Side-chain substitutions in a nanobody against Dyella Blc

The target was the outer membrane lipoprotein Blc from Dyella: MRVPRIFVMALMAMLALPAARAQQLANAPVQQLDLKRYLGEWHEIAHLPMFFQRQCVDTISAAYRSLPDGQVSVHNACRTRDGQMDASDGVARTTPVAGALKVRFAPSWLAWVPWVWADYWVLEVDPEYRWALVGSPSRNYLWVLSRDAHMQRSQFEALRHRAQLRGYPIERLVMSAPLD

The starting nanobody, numbered sequentially along its chain, was: QVQLVESGGGLVQAGGSLRLSCAASGFISSILATAWFRRAPGKEREFVAAILSDGRSTYYADSVKGRFTISRDHAKNTVSLQMNSLRPEDTAVYYCAALTLKYAAAGSFGFFVYWGQGTRVTVSA

This is the structural model for those sequences.
């Protein structure tokens, strides 16, 4: 008995059904951000690892303050494996998109070089400015920030899930501070 | 992880020329940029010139623009500073510096700066 061509085409069509697609969120900075409220101290709760992450073990923070020229000073600090505090100072500048900043930690004598300015995208910020989700166009950088050096587990898991919906590789996410 | 050695300093009359060299060794593949700085007696170290690792992108302090040329010899891993039309105010110890990537954390990138020992340039009136 020959299998009819119509039956074979119907079976192939069923096998060609599109794969279930995860719900996606746009990877884009917020269009509105109150920069004055965003300033101050932030603690890193979690991050995507970079090749330098082995230096910092905990107590990872960033402090942002206004500069007279309209830029923002950036002071990042962490505790290293030997127990000492390490710090780096940088500058952030605004762009036409409120939640998109450019950050430079290279010395000022390299500020003319475009690739020393990293994209800093505020993907989400708490309505009361108590937490933030920060990423990048490439999805290679991701930080979960909090005003406190801890975060409720349910709040963290919600942010992690929305980062996944934005296409970030959250399976590589590393905790920098405890969850409640 | 990177060592820098300057050479080519010396005594020269105003209007003269000198060529400084900065030889890099160690983990030189990590170098993103090389620069020259100088420190005159009683003054802070000041920027002179920089070149990116591509050997083409350069930047100069206004005080040396048109008189000094920074260049890179790819084969020898050497960065040079050609100093023409020298003036007494160019008298300083000249330092080579190399910039390498240190870390990224909390939306930031850190850099290491490695310094050479310096080479003295004296320009007599």
């Amino acid at each position: 008995m020959r299998v009819p061509r119509i039956f074979v085409m119907a079976l192939m069509a069923m096998l060609a059904l599109p794969a279930a697609r995860a719900q996606q969120l746009a990877n884009a900075p917020v269009q509105q951000l109150d920069l004055k409220r965003y300033l101050g101290e932030w603690h890193e709760i979690a991050h995507l690892p970079m090749f330098f992450q082995r230096q910092c073990v905990d107590t990872i923070s960033a402090a942002y303050r206004s500069l007279p020229d309209g830029q923002v000073s950036v002071h990042n600090a962490c505790r290293t494996r030997d127990g000492q505090m390490d710090a780096s100072d940088g500058v952030a500048r605004t762009t036409p998109v409120a939640g998109a900043l450019k950050v430079r930690f290279a010395p000022s004598w390299l500020a003319w070089v475009p690739w020393v300015w990293a994209d800093y995208w505020v993907l989400e910020v708490d309505p009361e400015y108590r937490w933030a989700l920060v990423g990048s166009p490439s999805r290679n950088y991701l930080w979960v920030l909090s005003r406190d050096a801890h975060m409720q587990r349910s709040q963290f898991e919600a942010l992690r899930h929305r980062a996944q919906l934005r296409g970030y590789p959250i399976e590589r996410l590393v905790m920098s501070a405890p969850l409640d | 992880q990177v060592q820098l050695v300057e050479s080519g300093g010396g005594l020269v009359q105003a209007g003269g020329s000198l060529r400084l060299s900065c030889a890099a060794s160690g983990f030189i593949s990590s170098i993103l940029a090389t620069a020259w700085f100088r420190r005159a007696p009683g003054k802070e170290r000041e920027f002179v010139a920089a070149i990116l690792s591509d050997g083409r992108s350069t930047y100069y302090a206004d005080s040396v623009k048109g008189r000094f040329t920074i260049s890179r010899d790819h084969a020898k891993n050497t960065v040079s500073l050609q100093m023409n039309s020298l003036r007494p105010e160019d008298t300083a110890v000249y330092y080579c510096a190399a910039l390498t990537l240190k870390y990224a954390a909390a939306g930031s990138f850190g850099f290491f700066v490695y310094w050479g020992q310096g080479t003295r340039v004296t320009v007599s009136a």

All structures, gains, losses and ties described here were computed rather than measured.

1. The first mutant changed the binder's CDR3 loop: Tyr103 to Phe, Ser108 to Leu and Phe109 to Tyr. Tyr103 had hydrogen-bonded to target Ser88, Ser108 to target Asn76, and Phe109 had touched target Tyr141. The predicted binding outcome was a wash, so the starting design remained the reference, the best design so far. Those hydrogen bonds disappeared, while Leu108 lay against target Val103, Phe105 and Tyr120. Added hydrophobic contact may have offset the polar losses.

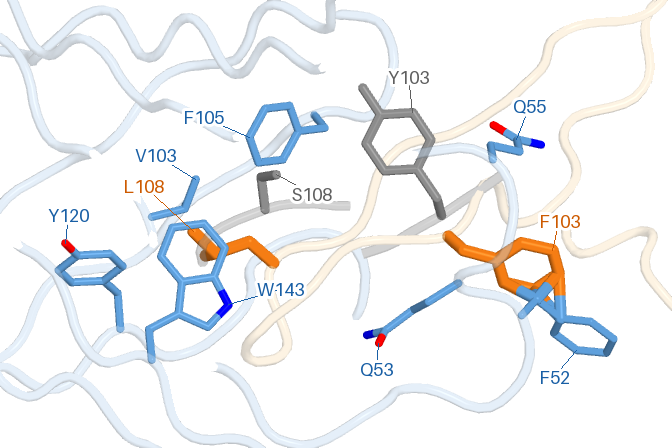
Tyr103 to Phe and Ser108 to Leu, with old side chains gray, new ones orange, and target residues including Phe52, Phe105 and Tyr120 blue. In every panel, a dashed line is a polar contact in that particular model; the text counts only contacts that most of the models share.

2. Binder Phe111 to Tyr added a hydroxyl to a CDR3 ring resting on target Phe105 and Ala106. This sequence was predicted to bind about as tightly as the reference and was not kept. Its placement was too uncertain to show what the hydroxyl did.

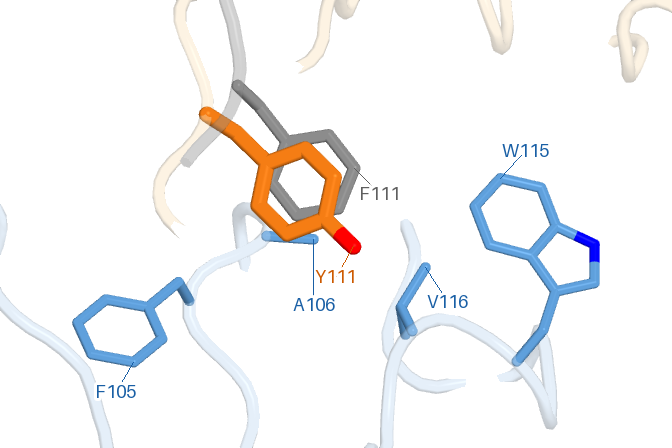
Phe111 to Tyr, with target Phe105, Ala106, Trp115 and Val116.

3. Binder Ala106 to Leu enlarged a CDR3 residue whose backbone hydrogen-bonded to target Glu44. Carrying it, the binder was expected to attach about as firmly, and the reference stood. Leucine reached target Glu44, Ile60, Ser61, Ala62, Asn76 and Trp143, but the binder shifted and its Leu32 left target Trp115, perhaps cancelling the benefit.

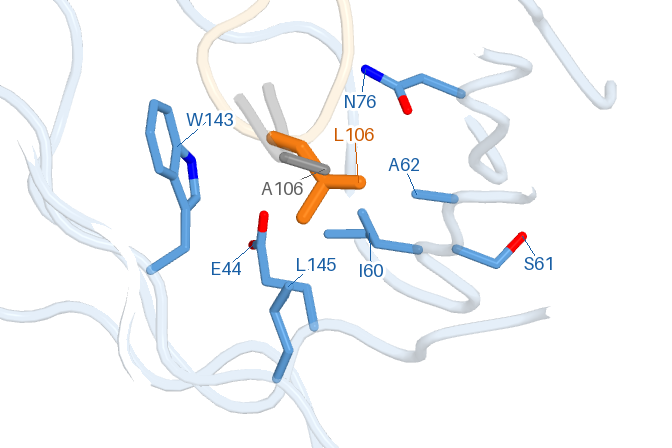
Ala106 to Leu, with target Glu44, Ile60, Asn76 and Trp143.

4. In CDR1, binder Leu32 to Met put a more flexible side chain at a contact with target Trp115. The computed outcome was a tie with the reference, so leucine stayed. No reliable structure emerged to explain it.

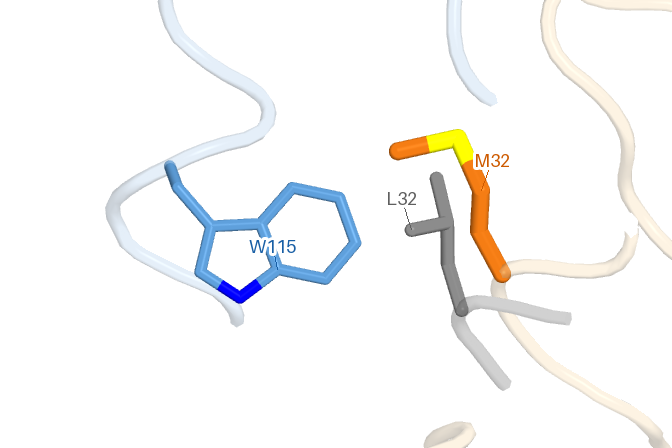
Leu32 to Met, with target Trp115.

5. This mutant combined Ala33 to Leu in CDR1, Tyr59 to Val in CDR2 and Phe111 to Tyr. The old residues touched target Leu110, Trp112, and Phe105 with Ala106, respectively. Predicted tightness was essentially unchanged, and none was retained. Each replacement kept its partners, although binder Ala50 and Leu52 lost some contacts, suggesting that this hydrophobic surface tolerated some reshaping.

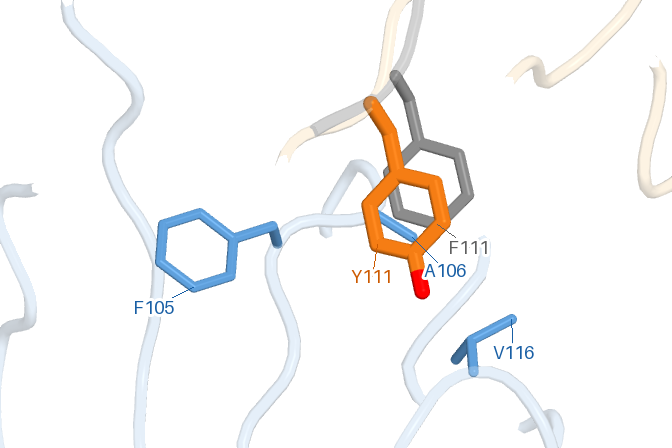
Phe111 to Tyr, with target Phe105, Ala106 and Val116.

6. CDR3 received Lys102 to Tyr, Ala104 to Phe and Phe111 to Leu. Lys102 had formed a salt bridge with target Asp86, Ala104 had touched target Met50, and Phe111 had met target Phe105 and Ala106. The binder was expected to attach less firmly than the reference and was discarded. It could not be placed reliably. Removing the charge opposite Asp86 was a plausible cause, though not an isolated one.

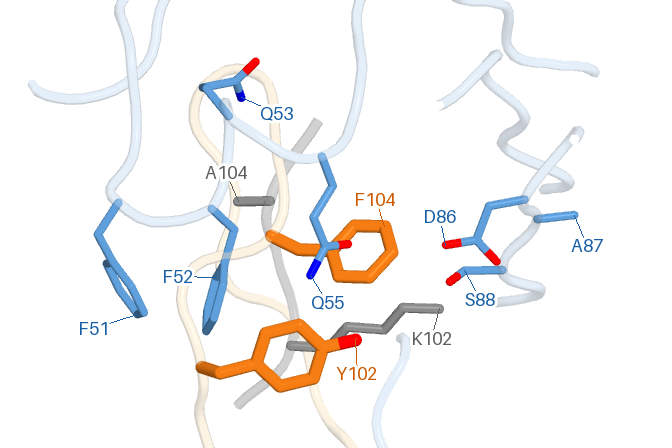
Ala104 to Phe and Lys102 to Tyr, overlaid on the earlier pose, with target Phe51, Phe52 and Asp86.

7. Binder Leu99 to His altered a CDR3 contact with target Pro107 and Leu110. Against the reference, the predicted outcome was a loss, and leucine stayed. No dependable structure was available, but a polar ring probably suited these nonpolar neighbors poorly.

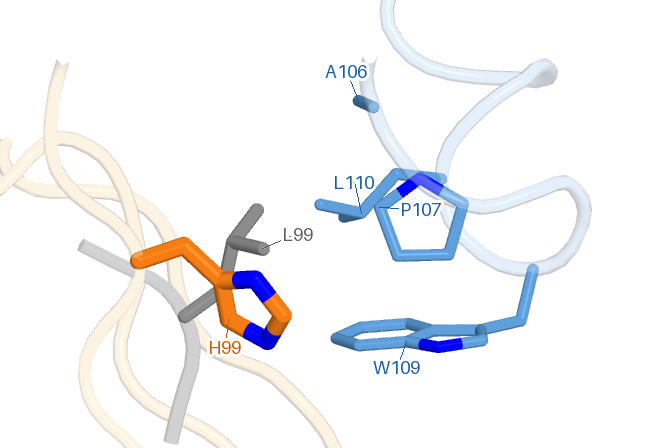
Leu99 to His, with target Pro107, Trp109 and Leu110.

8. Binder Ala105 to Arg replaced a small CDR3 residue whose backbone hydrogen-bonded to target Asn76. This sequence was predicted to bind far more tightly and became the reference. In a shifted pose, arginine formed a salt bridge with target Glu44, hydrogen-bonded to His47 and lay along Gln53 and Cys56. Binder Ala104 and Gly107 gained backbone hydrogen bonds, while Ser108 lost its bond to target Asn76. Arginine's reach and complementary charge likely drove the gain.

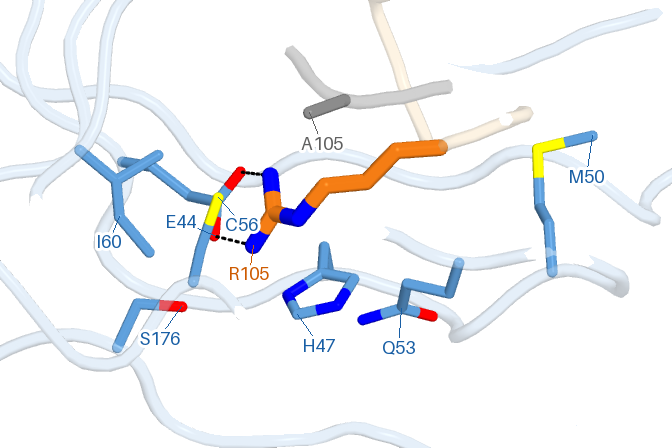
Ala105 to Arg, with target Glu44, His47, Gln53 and Cys56.

9. Next to that arginine, binder Ala106 to Ile enlarged a residue now touching target Tyr141. The binder was expected to attach far less firmly, so the reference held. Isoleucine met target Trp143, but binder Gly107 and Ser108 lost their contacts with target Asn76. Since leucine had been tolerated beside Ala105, bulk here may have conflicted with the loop arrangement that Arg105 favored.

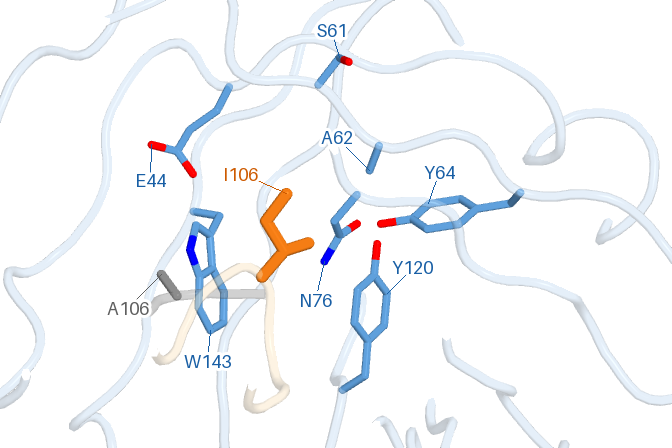
Ala106 to Ile, with target Glu44, Asn76 and Trp143.

10. This mutant joined Thr58 to Ser in CDR2 with Lys102 to Arg and Arg105 to Gly. Thr58 only grazed target Trp112, whereas the other two formed salt bridges with target Asp86 and Glu44. The predicted outcome was a large loss, leaving the reference in place. The structure was uncertain, but glycine offered nothing to replace the side-chain contacts of Arg105, a likely contributor.

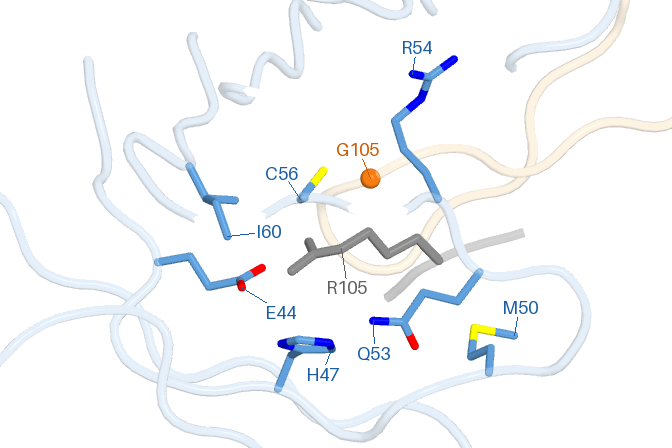
Arg105 to Gly, overlaid on the earlier pose, with target Glu44, His47 and Gln53.

11. Ala35 to Met, Thr58 to Phe and Gly110 to Gln enlarged one residue in each CDR. Ala35 had sat against target Trp109, while the others brushed target Trp112 and Ser88. The sequence was predicted to bind far more loosely and was dropped. Gln110 hydrogen-bonded to target Ser88, but the binder moved, Phe58 found no stable partner, and its residues 35 and 47 came off target Trp109. Crowding around that tryptophan may have outweighed the new bond.

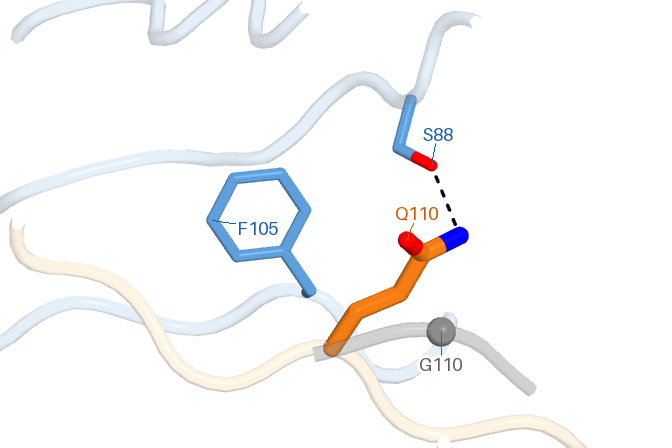
Gly110 to Gln, with target Ser88 and Phe105.

12. Binder Thr58 to Ser and Arg105 to Gly returned, now with Ser108 to Arg. The old residues had skimmed target Trp112, paired with Glu44 and touched Asn76, respectively. The binder was expected to attach less firmly than the reference and was set aside. In a shifted pose, Arg108 took over the salt bridge to target Glu44, but Gly105 made no lasting contact, and binder Tyr103 and Ala104 lost hydrogen bonds. Restoring the charge pair alone was apparently insufficient.

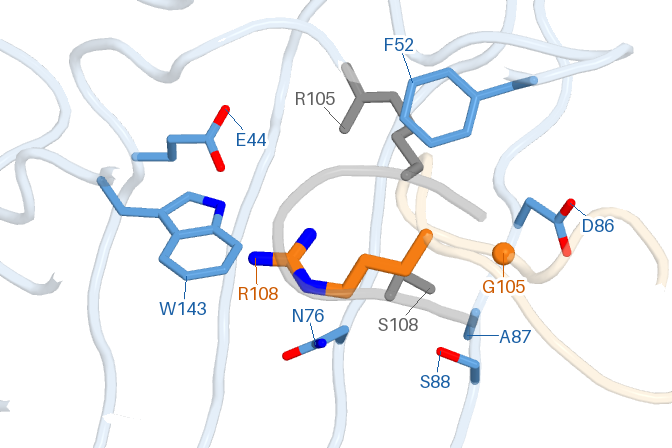
Arg105 to Gly and Ser108 to Arg, with the old binder overlaid on the new pose, and target Glu44, Asn76 and Trp143.

13. Binder Leu99 to Val shortened a side chain that now touched target Pro107, Trp109 and Leu110. The predicted outcome was a gain, making this the reference. Valine kept the same partners, so the contacts did not explain the improvement. A compact, beta-branched residue may have steadied the base of CDR3 while remaining nonpolar, unlike histidine.

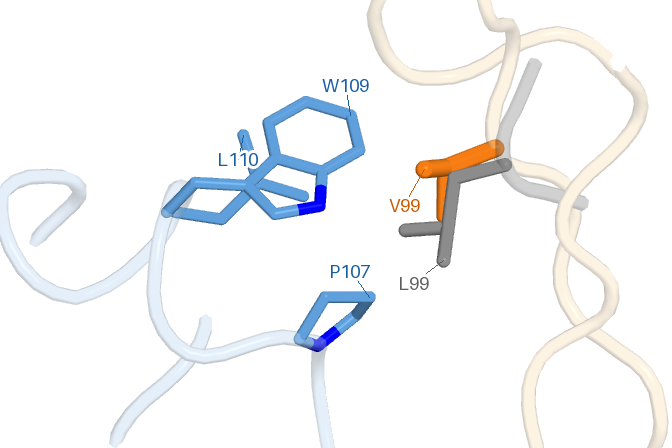
Leu99 to Val, with target Pro107, Trp109 and Leu110.

14. Ser57 to Met in CDR2 accompanied Gly107 to Ser and Gly110 to Thr in CDR3. Ser57 had touched target Trp112, the Gly107 backbone had hydrogen-bonded to target Asn76 and Tyr141, and Gly110 had grazed target Ser88. The sequence was modelled as binding more loosely and was not kept. Met57 stayed on target Trp112, and Ser107 met target Trp143 without the backbone bonds. Thr110 gained a hydrogen bond to target Ser88 as binder Tyr103 lost one. Replacing the glycines may have distorted the loop.

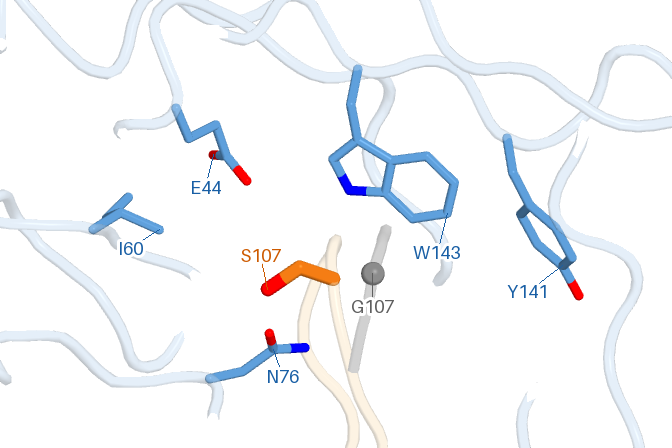
Gly107 to Ser, with target Asn76, Tyr141 and Trp143.

15. CDR3 received Arg105 to Ile, Ala106 to Ile and Phe111 to Tyr. Arg105 had held the salt bridge to target Glu44, Ala106 had touched target His47, and Phe111 had rested on target Phe105 and Ala106. Carrying all three, the binder was expected to attach more firmly and became the reference. The pose shifted, placing Ile105 on target Asn76 and Phe105, while Tyr111 kept the old ring's partners. Ile106 nestled among target Glu44, Ile60, Ser61, Ala62, Trp143 and Leu145, its backbone bonding to Asn76. This isoleucine had been costly beside Arg105, so removing arginine may have freed the space it needed, although no substitution could be credited alone.

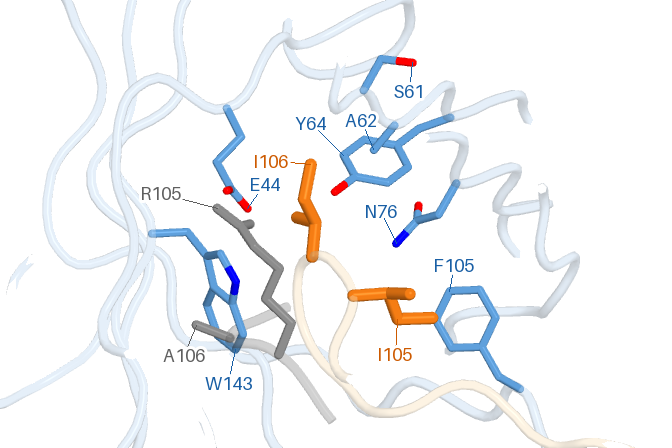
Ala106 to Ile and Arg105 to Ile, with the old binder overlaid on the new pose, and target Glu44, Asn76, Phe105 and Trp143.

16. In CDR2, binder Leu52 to Asp changed a residue lying against target Trp112, Val113 and Trp115. The predicted outcome against the reference was a large loss, and leucine stayed. Aspartate made no persistent contact, and binder Ala50 and Lys102 also lost interactions. A short, charged side chain was probably a poor match for this greasy patch, where it would have had to shed water without a compensating partner.

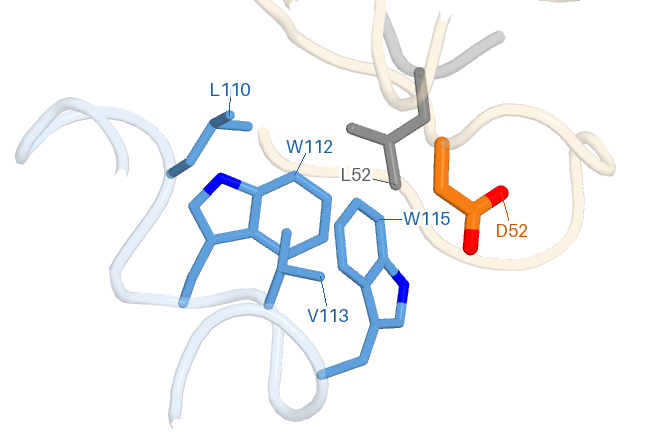
Leu52 to Asp, with target Trp112, Val113 and Trp115.

17. Ala104 to Pro, Ser108 to Gly and Val113 to Asp changed CDR3 residues that touched target Met50, Phe105 and Pro107, respectively. The sequence was predicted to bind more tightly and became the reference. Pro104 contacted target Met50, Phe52 and Arg54, while Gly108 made only glancing contacts and Asp113 no consistent ones. Proline may have added surface and stiffened the loop, but its effect was not separated from the others.

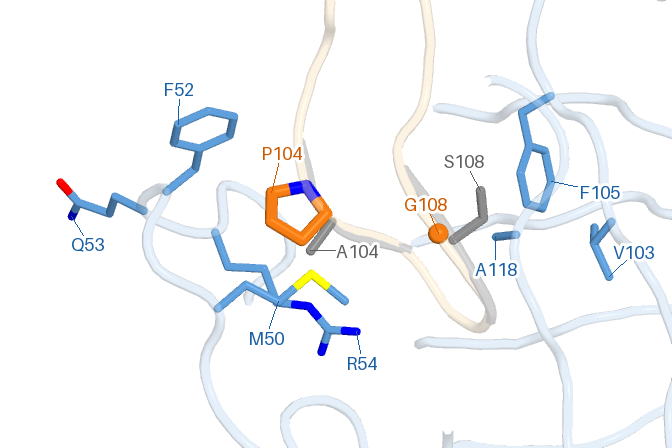
Ala104 to Pro and Ser108 to Gly, with target Met50, Phe52, Arg54 and Phe105.

That last mutant was the best overall and was predicted to bind far better than the start. It carried Leu99 to Val, Ala104 to Pro, Ala105 to Ile, Ala106 to Ile, Ser108 to Gly, Phe111 to Tyr and Val113 to Asp, all in CDR3.

Its sequence was: QVQLVESGGGLVQAGGSLRLSCAASGFISSILATAWFRRAPGKEREFVAAILSDGRSTYYADSVKGRFTISRDHAKNTVSLQMNSLRPEDTAVYYCAAVTLKYPIIGGFGYFDYWGQGTRVTVSA

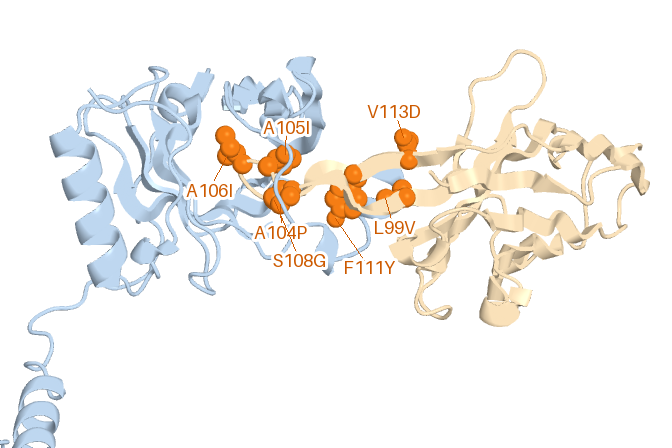
The whole final complex, with the target pale blue, the binder pale orange and side chains that differ from the start as orange spheres.

The predictions favored a binder that covered the target's hydrophobic stretch from Pro107 to Trp115. Binder Ala33, Ala35, Ala50 and framework Phe37 and Phe47 surrounded target Trp109, while binder Leu32, Leu52 and Tyr59 covered target Trp112 and Trp115 between them. Binder position 52 favored a hydrophobic side chain, and position 99 a compact nonpolar one.

Along CDR3, the favored design kept Lys102 opposite target Asp86, Tyr103 hydrogen-bonded to that same aspartate, Pro104 and Phe109 against target Met50 and Phe52, and an aromatic residue 111 on target Phe105. Binder positions 105 and 106 were best chosen together: arginine with alanine did well, and two isoleucines, alongside Tyr111, did better. The predictions argued against aspartate at binder position 52, histidine at 99 and isoleucine at 106 beside Arg105. Less certainly, because these came in combinations, they disfavored glycine at 105, bulk at 35, and replacing Lys102 or the glycines at 107 and 110.